Biochemist: The target is Colicin D immunity protein domain-containing protein, from unclassified Bradyrhizobium, and the binder is a nanobody. Both chains are numbered sequentially as shown.
Target: MNPIDEIRGLLTKILREPSSRKETVKEFERYYGGIGTIARRSIGGDVLDILDDLVYDLAFYVPDPATRAQDPSYYGDERLVKEVDVALRLLSQAGIVVPLGQR
Starting design: QVQLQESGGGSVQAGGSLKLSCAASGRGARILVIGWFRQAPGQDREFVATIDPRLETAYADSVKGRFTISRDNAKNTGYLQMNSLKPEDTAVYYCAANNFYDFEDEEDFDYWGQGTQVTVSS

Here is the predicted structure of the unmutated complex.
């Protein structure tokens, strides 16, 4: 299974399925955190930068308003959708570019 | 590159309290999970506690109810409040942190501090 296709699927599910959104975010975090060095190289440096930024940001997604109020770094669904949508667009742009890459 | 610096160790009598701190520094530090481990002389390093950015925690059974892990996301700093200390808590305490970039190692944590000594006398 292509790691980018799996990642794209998880991110798309975050957008399209609000009822499971928190669980899907955690699923993406586990998947991306568990990929090995070979898979990371096949993804490519520009895409890794996008995904590393996204996974860090998603760790502060807190859907419950009472819990979210405890830390100003936390955010809810509105920002989550924006962050994931931007990431998906950047992944589509990066996916055009490179055959078997350097680095 | 992330660097971790522990502080707050020392000597205390049984029943006493100590608070350890773990400050993370370095350009572009992205600290997701902060953990504490400890190692007594002649023993393997053992898990104590972890906390993620959402403040979700896990504890070893031996410290549950006595130790509290916390963090300040804005300061990239973790804390371990240790209450009701026992002589068997005597160990070098290590702060550890996870960064997904360097997940080649089979262990869960990519970065480790140098350790701080905690000594509990009876």
């Amino acid at each position: 299974m292509n790691p980018i296709d799996e990642i794209r699927g998880l991110l798309t599910k975050i957008l399209r399925e609000p009822s499971s959104r928190k669980e899907t975010v955690k699923e993406f975090e586990r998947y991306y955190g568990g990929i090995g060095t070979i898979a990371r190289r096949s993804i490519g440096g520009d895409v890794l930068d996008i995904l590393d930024d996204l996974v860090y940001d998603l760790a502060f997604y807190v859907p419950d308003p009472a819990t979210r109020a405890q830390d100003p770094s936390y955010y809810g669904d509105e920002r989550l959708v924006k962050e994931v949508d931007v990431a998906l667009r950047l992944l589509s742009q990066a996916g055009i570019v490179v055959p078997l890459g350097q680095r | 590159q992330v660097q971790l610096q522990e502080s707050g160790g020392g000597s205390v009598q049984a029943g006493g309290s100590l608070k350890l701190s773990c400050a993370a520094s370095g350009r572009g530090a992205r600290i997701l999970v902060i953990g504490w481990f400890r190692q007594a002389p002649g023993q393997d390093r053992e898990f104590v506690a972890t906390i993620d950015p959402r403040l979700e925690t896990a504890y070893a059974d031996s410290v549950k109810g006595r130790f509290t892990i916390s963090r300040d996301n804005a300061k990239n700093t973790g804390y371990l409040q240790m209450n009701s200390l026992k002589p068997e808590d005597t160990a070098v305490y290590y702060c550890a942190a996870n960064n997904f970039y360097d997940f080649e190692d089979e262990e869960d944590f990519d970065y480790w501090g140098q350790g701080t000594q905690v000594t509990v006398s009876s």
Every structure and every verdict on binding here comes from computation, not from measurement. The starting design is the first working design. Step one is P to A at position 53, in the binder's CDR2. Should it be considered a gain-of-binding variant?

Structural biologist: No, it is predicted to lose binding. In the working design, P53 rests against the target's A59 and F60, and its backbone hydrogen-bonds to the target's Y74. With A53, the model finds no placement it can trust. Alanine is smaller, so it probably covers less of that nonpolar patch. P53 stays.

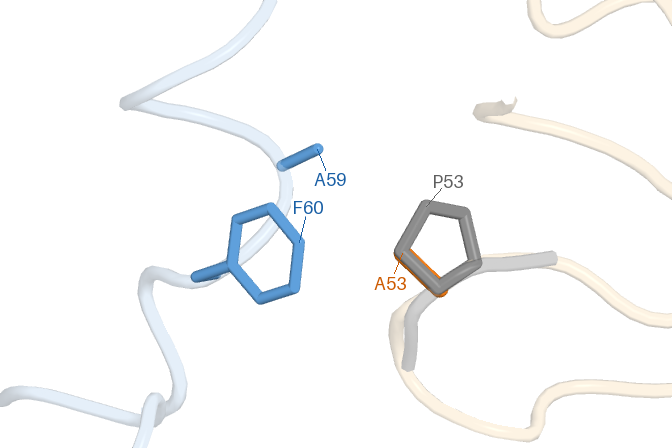
Close-up of P53A, with the old side chain in gray, the new one in orange and target residues A59 and F60 in blue. Each close-up shows one of several predicted models, with close polar atoms joined by dashes; the description keeps to bonds found in a majority of the models.

Biochemist: The next step makes four changes in CDR3: F to Y at position 100, Y to W at position 101, F to N at position 103 and E to R at position 104. Predict the consequence for target engagement.

Structural biologist: Probably stronger engagement, and all four changes are carried forward. F100 lay against the target's G33. Y100 instead contacts Y32, R40 and D52, with a hydrogen bond to D52. Position 101 had no steady contact as tyrosine, but W101 lies against E29 and A59. F103 only grazed G33, and neither N103 nor R104 makes a lasting contact. The new tyrosine hydroxyl and the broad tryptophan may both help, but this step can't divide the credit.

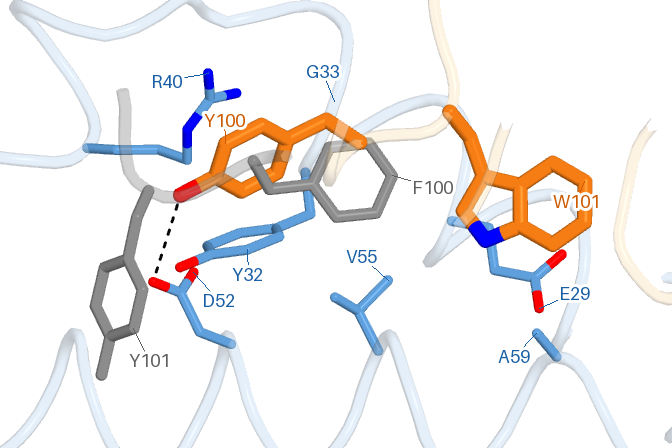
Close-up of Y101W and F100Y, with the old binder laid onto the new pose and target residues E29, Y32, G33, R40, D52, V55 and A59 drawn.

Biochemist: Now a single change in CDR3, Y to G at position 100. How does it change affinity for the target?

Structural biologist: It probably lowers it. Y100 touches the target's Y32, R40 and D52 and hydrogen-bonds to D52, whereas G100 keeps no steady contact. Glycine has no side chain to do either job, which likely explains the loss. Y100 stays, and this step isolates its value over glycine.

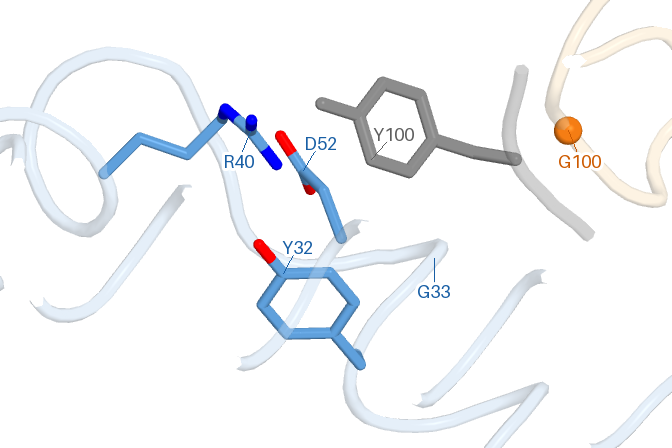
Close-up of Y100G, with target residues Y32, G33, R40 and D52 drawn.

Biochemist: The next step spreads four changes over three loops: R to I at position 30 in CDR1, E to W at position 56 in CDR2, and Y to Q at position 100 and D to S at position 102 in CDR3. What's that likely to do to binding?

Structural biologist: Likely diminish it, and by a wide margin in the prediction. R30 forms a salt bridge with the target's D53 and lies against D52 and Y56. E56 pairs with K26, Y100 holds D52, and D102 only skims G33. The variant has no reliable modelled pose. Isoleucine and tryptophan carry no charge, so both salt bridges would be lost, a plausible cause. The four effects can't be separated, and none of the changes is kept.

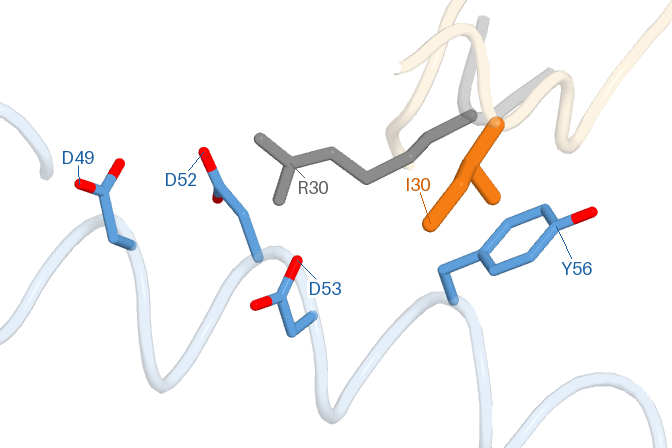
Close-up of R30I, with the variant laid onto the earlier design's pose and target residues D49, D52, D53 and Y56 drawn.

Biochemist: Back to one change, in CDR1: L to M at position 32. Should it be considered a gain-of-binding variant?

Structural biologist: No, it is predicted to lose binding, and heavily. L32 sits against the target's Y56, while M32 leaves the model without a dependable pose. Methionine is also nonpolar and similar in size, so the contacts don't explain so large a drop. L32 stays.

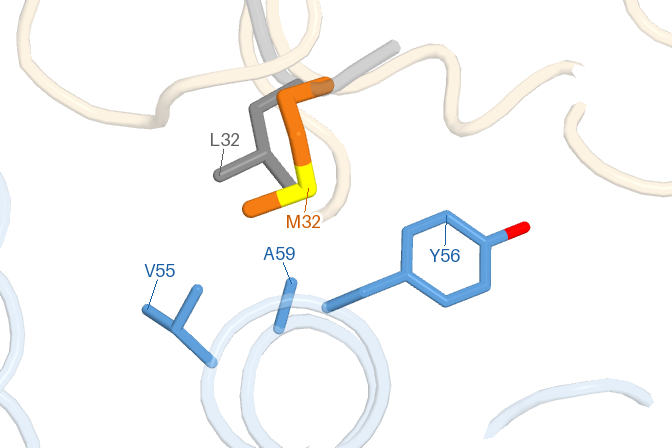
Close-up of L32M, with target residues V55, Y56 and A59 drawn.

Biochemist: Four changes again: L to P at position 32 in CDR1, P to E at position 53 and L to I at position 55 in CDR2, and D to N at position 102 in CDR3. Predict the consequence for target engagement.

Structural biologist: Probably much weaker engagement. L32 contacts the target's Y56, and P53 covers A59 and F60 while its backbone bonds to Y74. L55 and D102 make only slight contact, with Y74 and G33 respectively. No pose of the variant can be relied on. One likely problem is E53, which brings a negative charge to a nonpolar patch, though the step doesn't isolate it. The working design is unchanged.

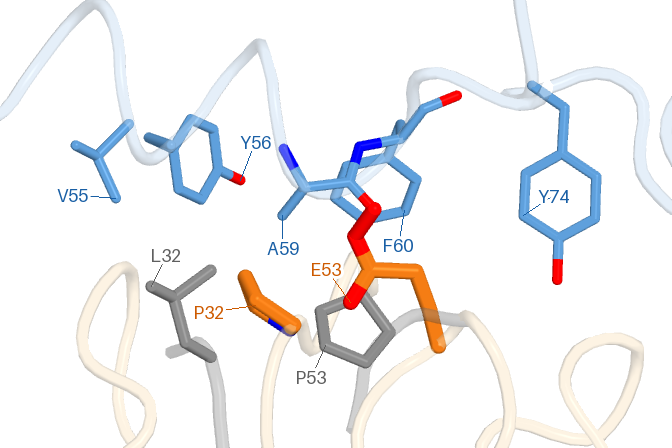
Close-up of P53E and L32P, with target residues V55, Y56, A59, F60 and Y74 drawn.

Biochemist: Next, I to G at position 31 and L to V at position 32 in CDR1, with N to L at position 98 and Y to G at position 100 in CDR3. How does this combination change affinity for the target?

Structural biologist: It probably lowers it. The predicted pose shifts. V32 and G100 have no steady contact, so the former touches on Y56, Y32, R40 and D52 disappear. G31 brushes A59 and F60 where I31 brushed Y56, and position 98 is idle either way. R30 gives up D52, D53 and Y56 for F60. R27 picks up a salt bridge with D53 and W101 reaches G33, but these gains don't make up the difference. Y100G was unfavorable alone, so it probably contributes here. All four changes are dropped.

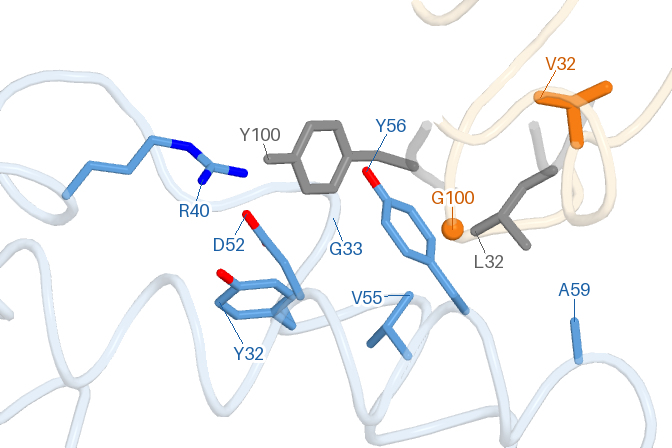
Close-up of Y100G and L32V, with target residues Y32, G33, R40, D52, V55, Y56 and A59 drawn.

Biochemist: A single change in CDR2: R to H at position 54. What's it likely to do to binding?

Structural biologist: Likely diminish it, with a large predicted drop. R54 does several jobs: its side chain forms a salt bridge with the target's E29, hydrogen-bonds to the backbone of L58, A59 and Y61, and lies against A59. H54 has no trustworthy pose. Histidine is shorter and often uncharged, so it is probably a poor stand-in for arginine. R54 stays.

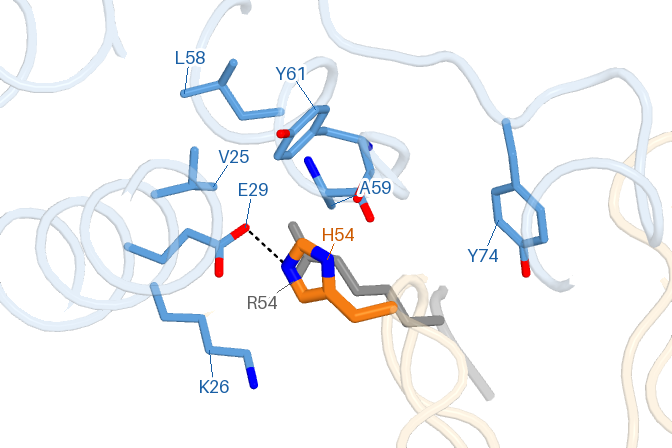
Close-up of R54H, with target residues V25, K26, E29, L58, A59, Y61 and Y74 drawn.

Biochemist: The same position, now R to Y at position 54. Should it be considered a gain-of-binding variant?

Structural biologist: No, it is predicted to lose binding, again by a lot. The model can't place Y54 with confidence. Tyrosine offers an aromatic ring and a hydroxyl but no positive charge for the target's E29, which likely matters more than the added ring. R54 is retained.

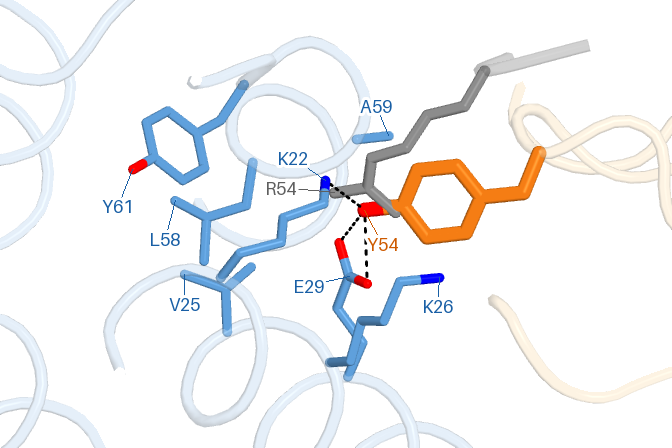
Close-up of R54Y, with target residues K22, V25, K26, E29, L58, A59 and Y61 drawn.

Biochemist: That change returns in company: L to F at position 32 in CDR1, R to Y at position 54 in CDR2, and Y to W at position 100 and D to S at position 102 in CDR3. Predict the consequence for target engagement.

Structural biologist: Probably far weaker engagement. The step puts at risk L32's contact with the target's Y56, R54's bonds to E29 and the nearby backbone, and Y100's hold on D52. D102 has little to lose. The variant's pose is too uncertain to read. R54Y was already very unfavorable alone, so it may account for much of this, but F32, W100 and S102 can't be judged separately. Nothing is carried forward.

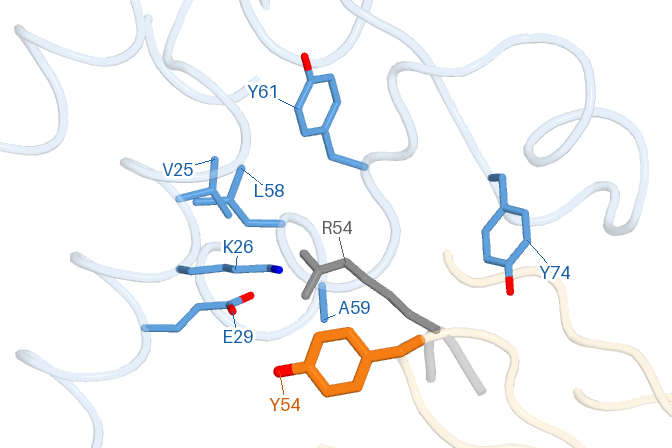
Close-up of R54Y, with target residues V25, K26, E29, L58, A59, Y61 and Y74 drawn.

Biochemist: Position 54 once more, alone: R to V. How does it change affinity for the target?

Structural biologist: It probably lowers it, and sharply. Valine can touch the target's A59 in principle, but its side chain has neither the charge to pair with E29 nor any group to hydrogen-bond to the backbone of L58, A59 and Y61. That is the likely reason, although the variant has no firm pose to confirm it. R54 remains.

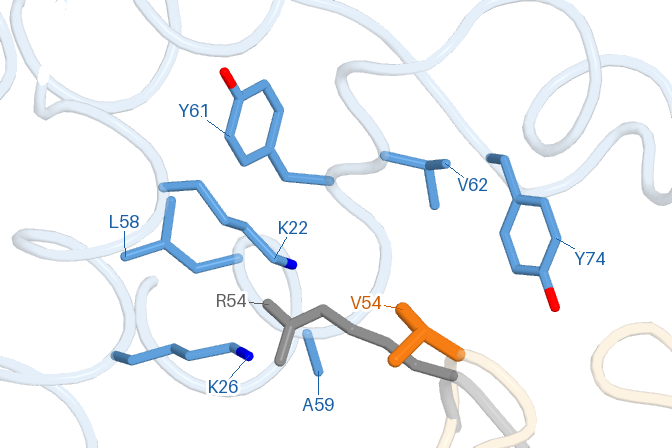
Close-up of R54V, with target residues K22, K26, L58, A59, Y61, V62 and Y74 drawn.

Biochemist: In CDR3, W to R at position 101. What's it likely to do to binding?

Structural biologist: Likely diminish it. W101 lies across the target's E29 and A59, while R101 leaves both and only grazes G33 and R40. R30 also loses its contact with D52. Arginine lacks tryptophan's broad aromatic surface, and its charge would be unwelcome near the target's own R40, so the loss makes sense. W101 stays.

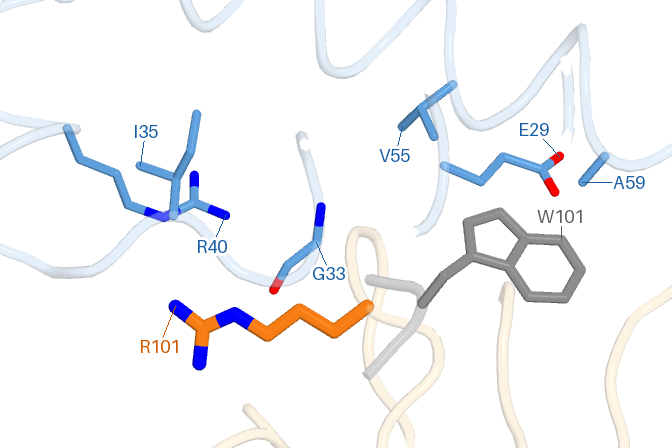
Close-up of W101R, with target residues E29, G33, I35, R40, V55 and A59 drawn.

Biochemist: Back to CDR1, with L to I at position 32. Should it be considered a gain-of-binding variant?

Structural biologist: Yes, it is predicted to gain binding. L32 contacts the target's Y56, and I32 keeps that while adding V55. The two side chains are equally greasy and differ in where they branch, so shape is the probable reason. I32 joins the working design.

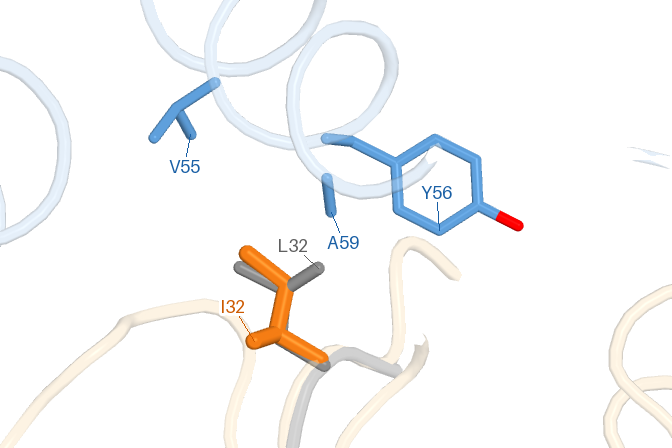
Close-up of L32I, with target residues V55, Y56 and A59 drawn.

Biochemist: In CDR2, L to K at position 55. Predict the consequence for target engagement.

Structural biologist: Probably stronger engagement. L55 had only a glancing touch on the target's Y74, whereas K55 forms a salt bridge with D71. R30 also gains one with D49. Replacing a nearly idle nonpolar side chain with a positive charge close to an aspartate is the likely benefit. K55 is carried forward.

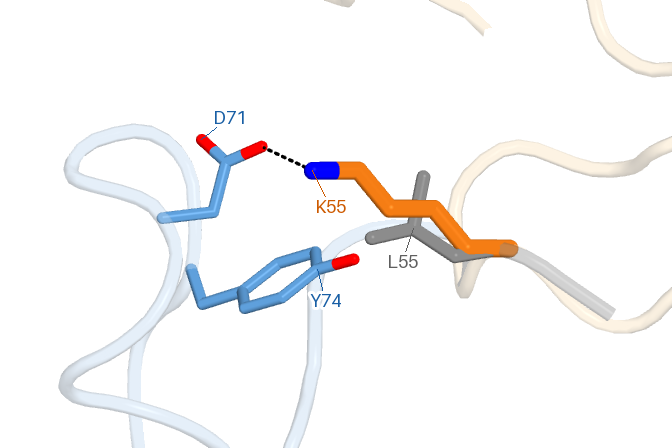
Close-up of L55K, with target residues D71 and Y74 drawn.

Biochemist: Four changes together: I to M at position 32 in CDR1, P to L at position 53 and R to E at position 54 in CDR2, and D to E at position 102 in CDR3. How does this change affinity for the target?

Structural biologist: It probably lowers it, by a large margin. At stake are I32's contacts with the target's V55 and Y56, P53's with A59, F60 and Y74, and R54's with E29 and its surroundings. D102 only skims G33 and G34. No credible pose emerges. E54 would set a negative charge against E29, a likely source of repulsion, but the step doesn't separate it from the rest. The working design stands.

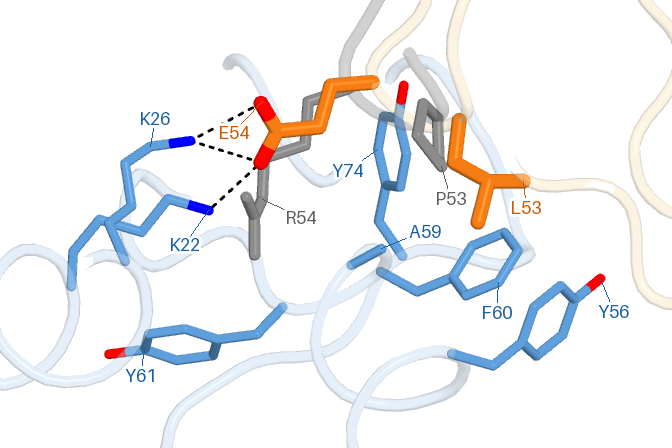
Close-up of R54E and P53L, with target residues K22, K26, Y56, A59, F60, Y61 and Y74 drawn.

Biochemist: Another four: I to G at position 31 and I to V at position 32 in CDR1, P to I at position 53 in CDR2, and N to Y at position 99 in CDR3. What's that likely to do to binding?

Structural biologist: Likely diminish it, again strongly. I32 and P53 hold the main contacts here, on the target's V55 and Y56 and on A59, F60 and Y74. I31 and N99 only graze Y56 and V55. The variant can't be placed reliably, so the contacts don't show which change does the harm. All four are dropped.

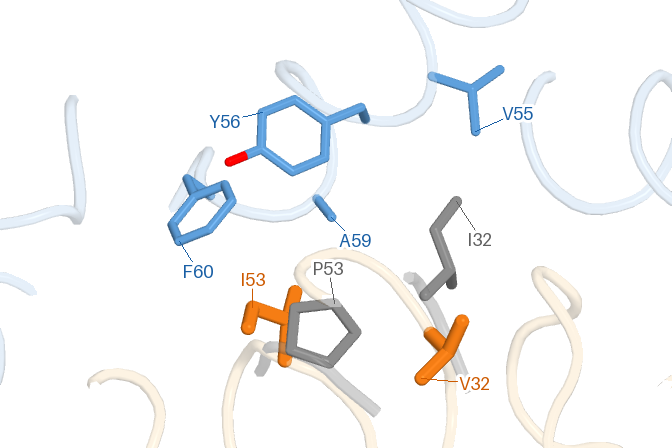
Close-up of P53I and I32V, with target residues V55, Y56, A59 and F60 drawn.

Biochemist: The last step takes one of those alone: I to V at position 32. Should it be considered a gain-of-binding variant?

Structural biologist: No, it is predicted to lose binding. V32 still meets the target's Y56 but no longer reaches V55, and R30 loses its salt bridges with D49 and D52. Valine is slightly smaller, which probably explains the missing V55 contact. I32 stays.

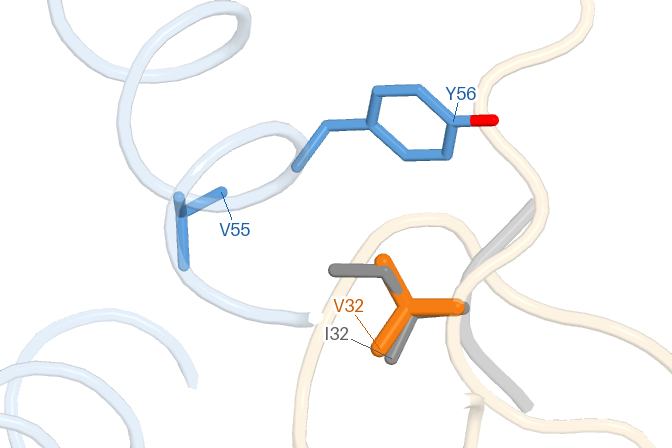
Close-up of I32V, with target residues V55 and Y56 drawn.

Biochemist: So which design finishes best?

Structural biologist: The one holding I32, K55, Y100, W101, N103 and R104. It is predicted to bind far better than the starting design, with a confident modelled interface.
Final design: QVQLQESGGGSVQAGGSLKLSCAASGRGARIIVIGWFRQAPGQDREFVATIDPRKETAYADSVKGRFTISRDNAKNTGYLQMNSLKPEDTAVYYCAANNYWDNRDEEDFDYWGQGTQVTVSS

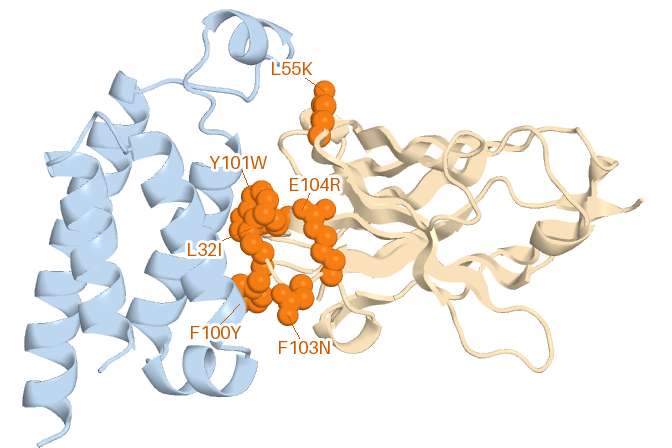
The whole final complex, with the target in pale blue, the binder in pale orange and the side chains that differ from the start as orange spheres.

Biochemist: What does this target want from a binder?

Structural biologist: The predictions favor positive charge where the target is acidic. R54 is the clearest case: H, Y and V each fail badly alone, so keep arginine for E29 and the neighboring backbone. K55 suits D71. R30 pairs with D49, D52 and D53, but its replacement was tried only alongside other changes, so its own weight is unproven. The same caution covers E56, the negative partner for the target's K26.

Position 32 wants a nonpolar side chain of a particular shape. Isoleucine beats leucine, and valine and methionine fall short in single changes, so greasiness alone isn't enough. At position 53, keep proline against A59 and F60. Alanine is worse alone, while E, L and I appear only in failed combinations.

In CDR3, favor Y100 for D52 and its neighbors, and W101 for E29 and A59. Glycine at 100 and arginine at 101 each cost predicted binding. N103 and R104 arrived with those two and make no steady contact, so their value is unknown. N73, in the framework, touches F60 and hydrogen-bonds to D71. It was never varied, so keeping it is the cautious choice.

Above all, avoid removing the charge at 54, trimming the side chains at 32 or 100, or changing several contact positions at once.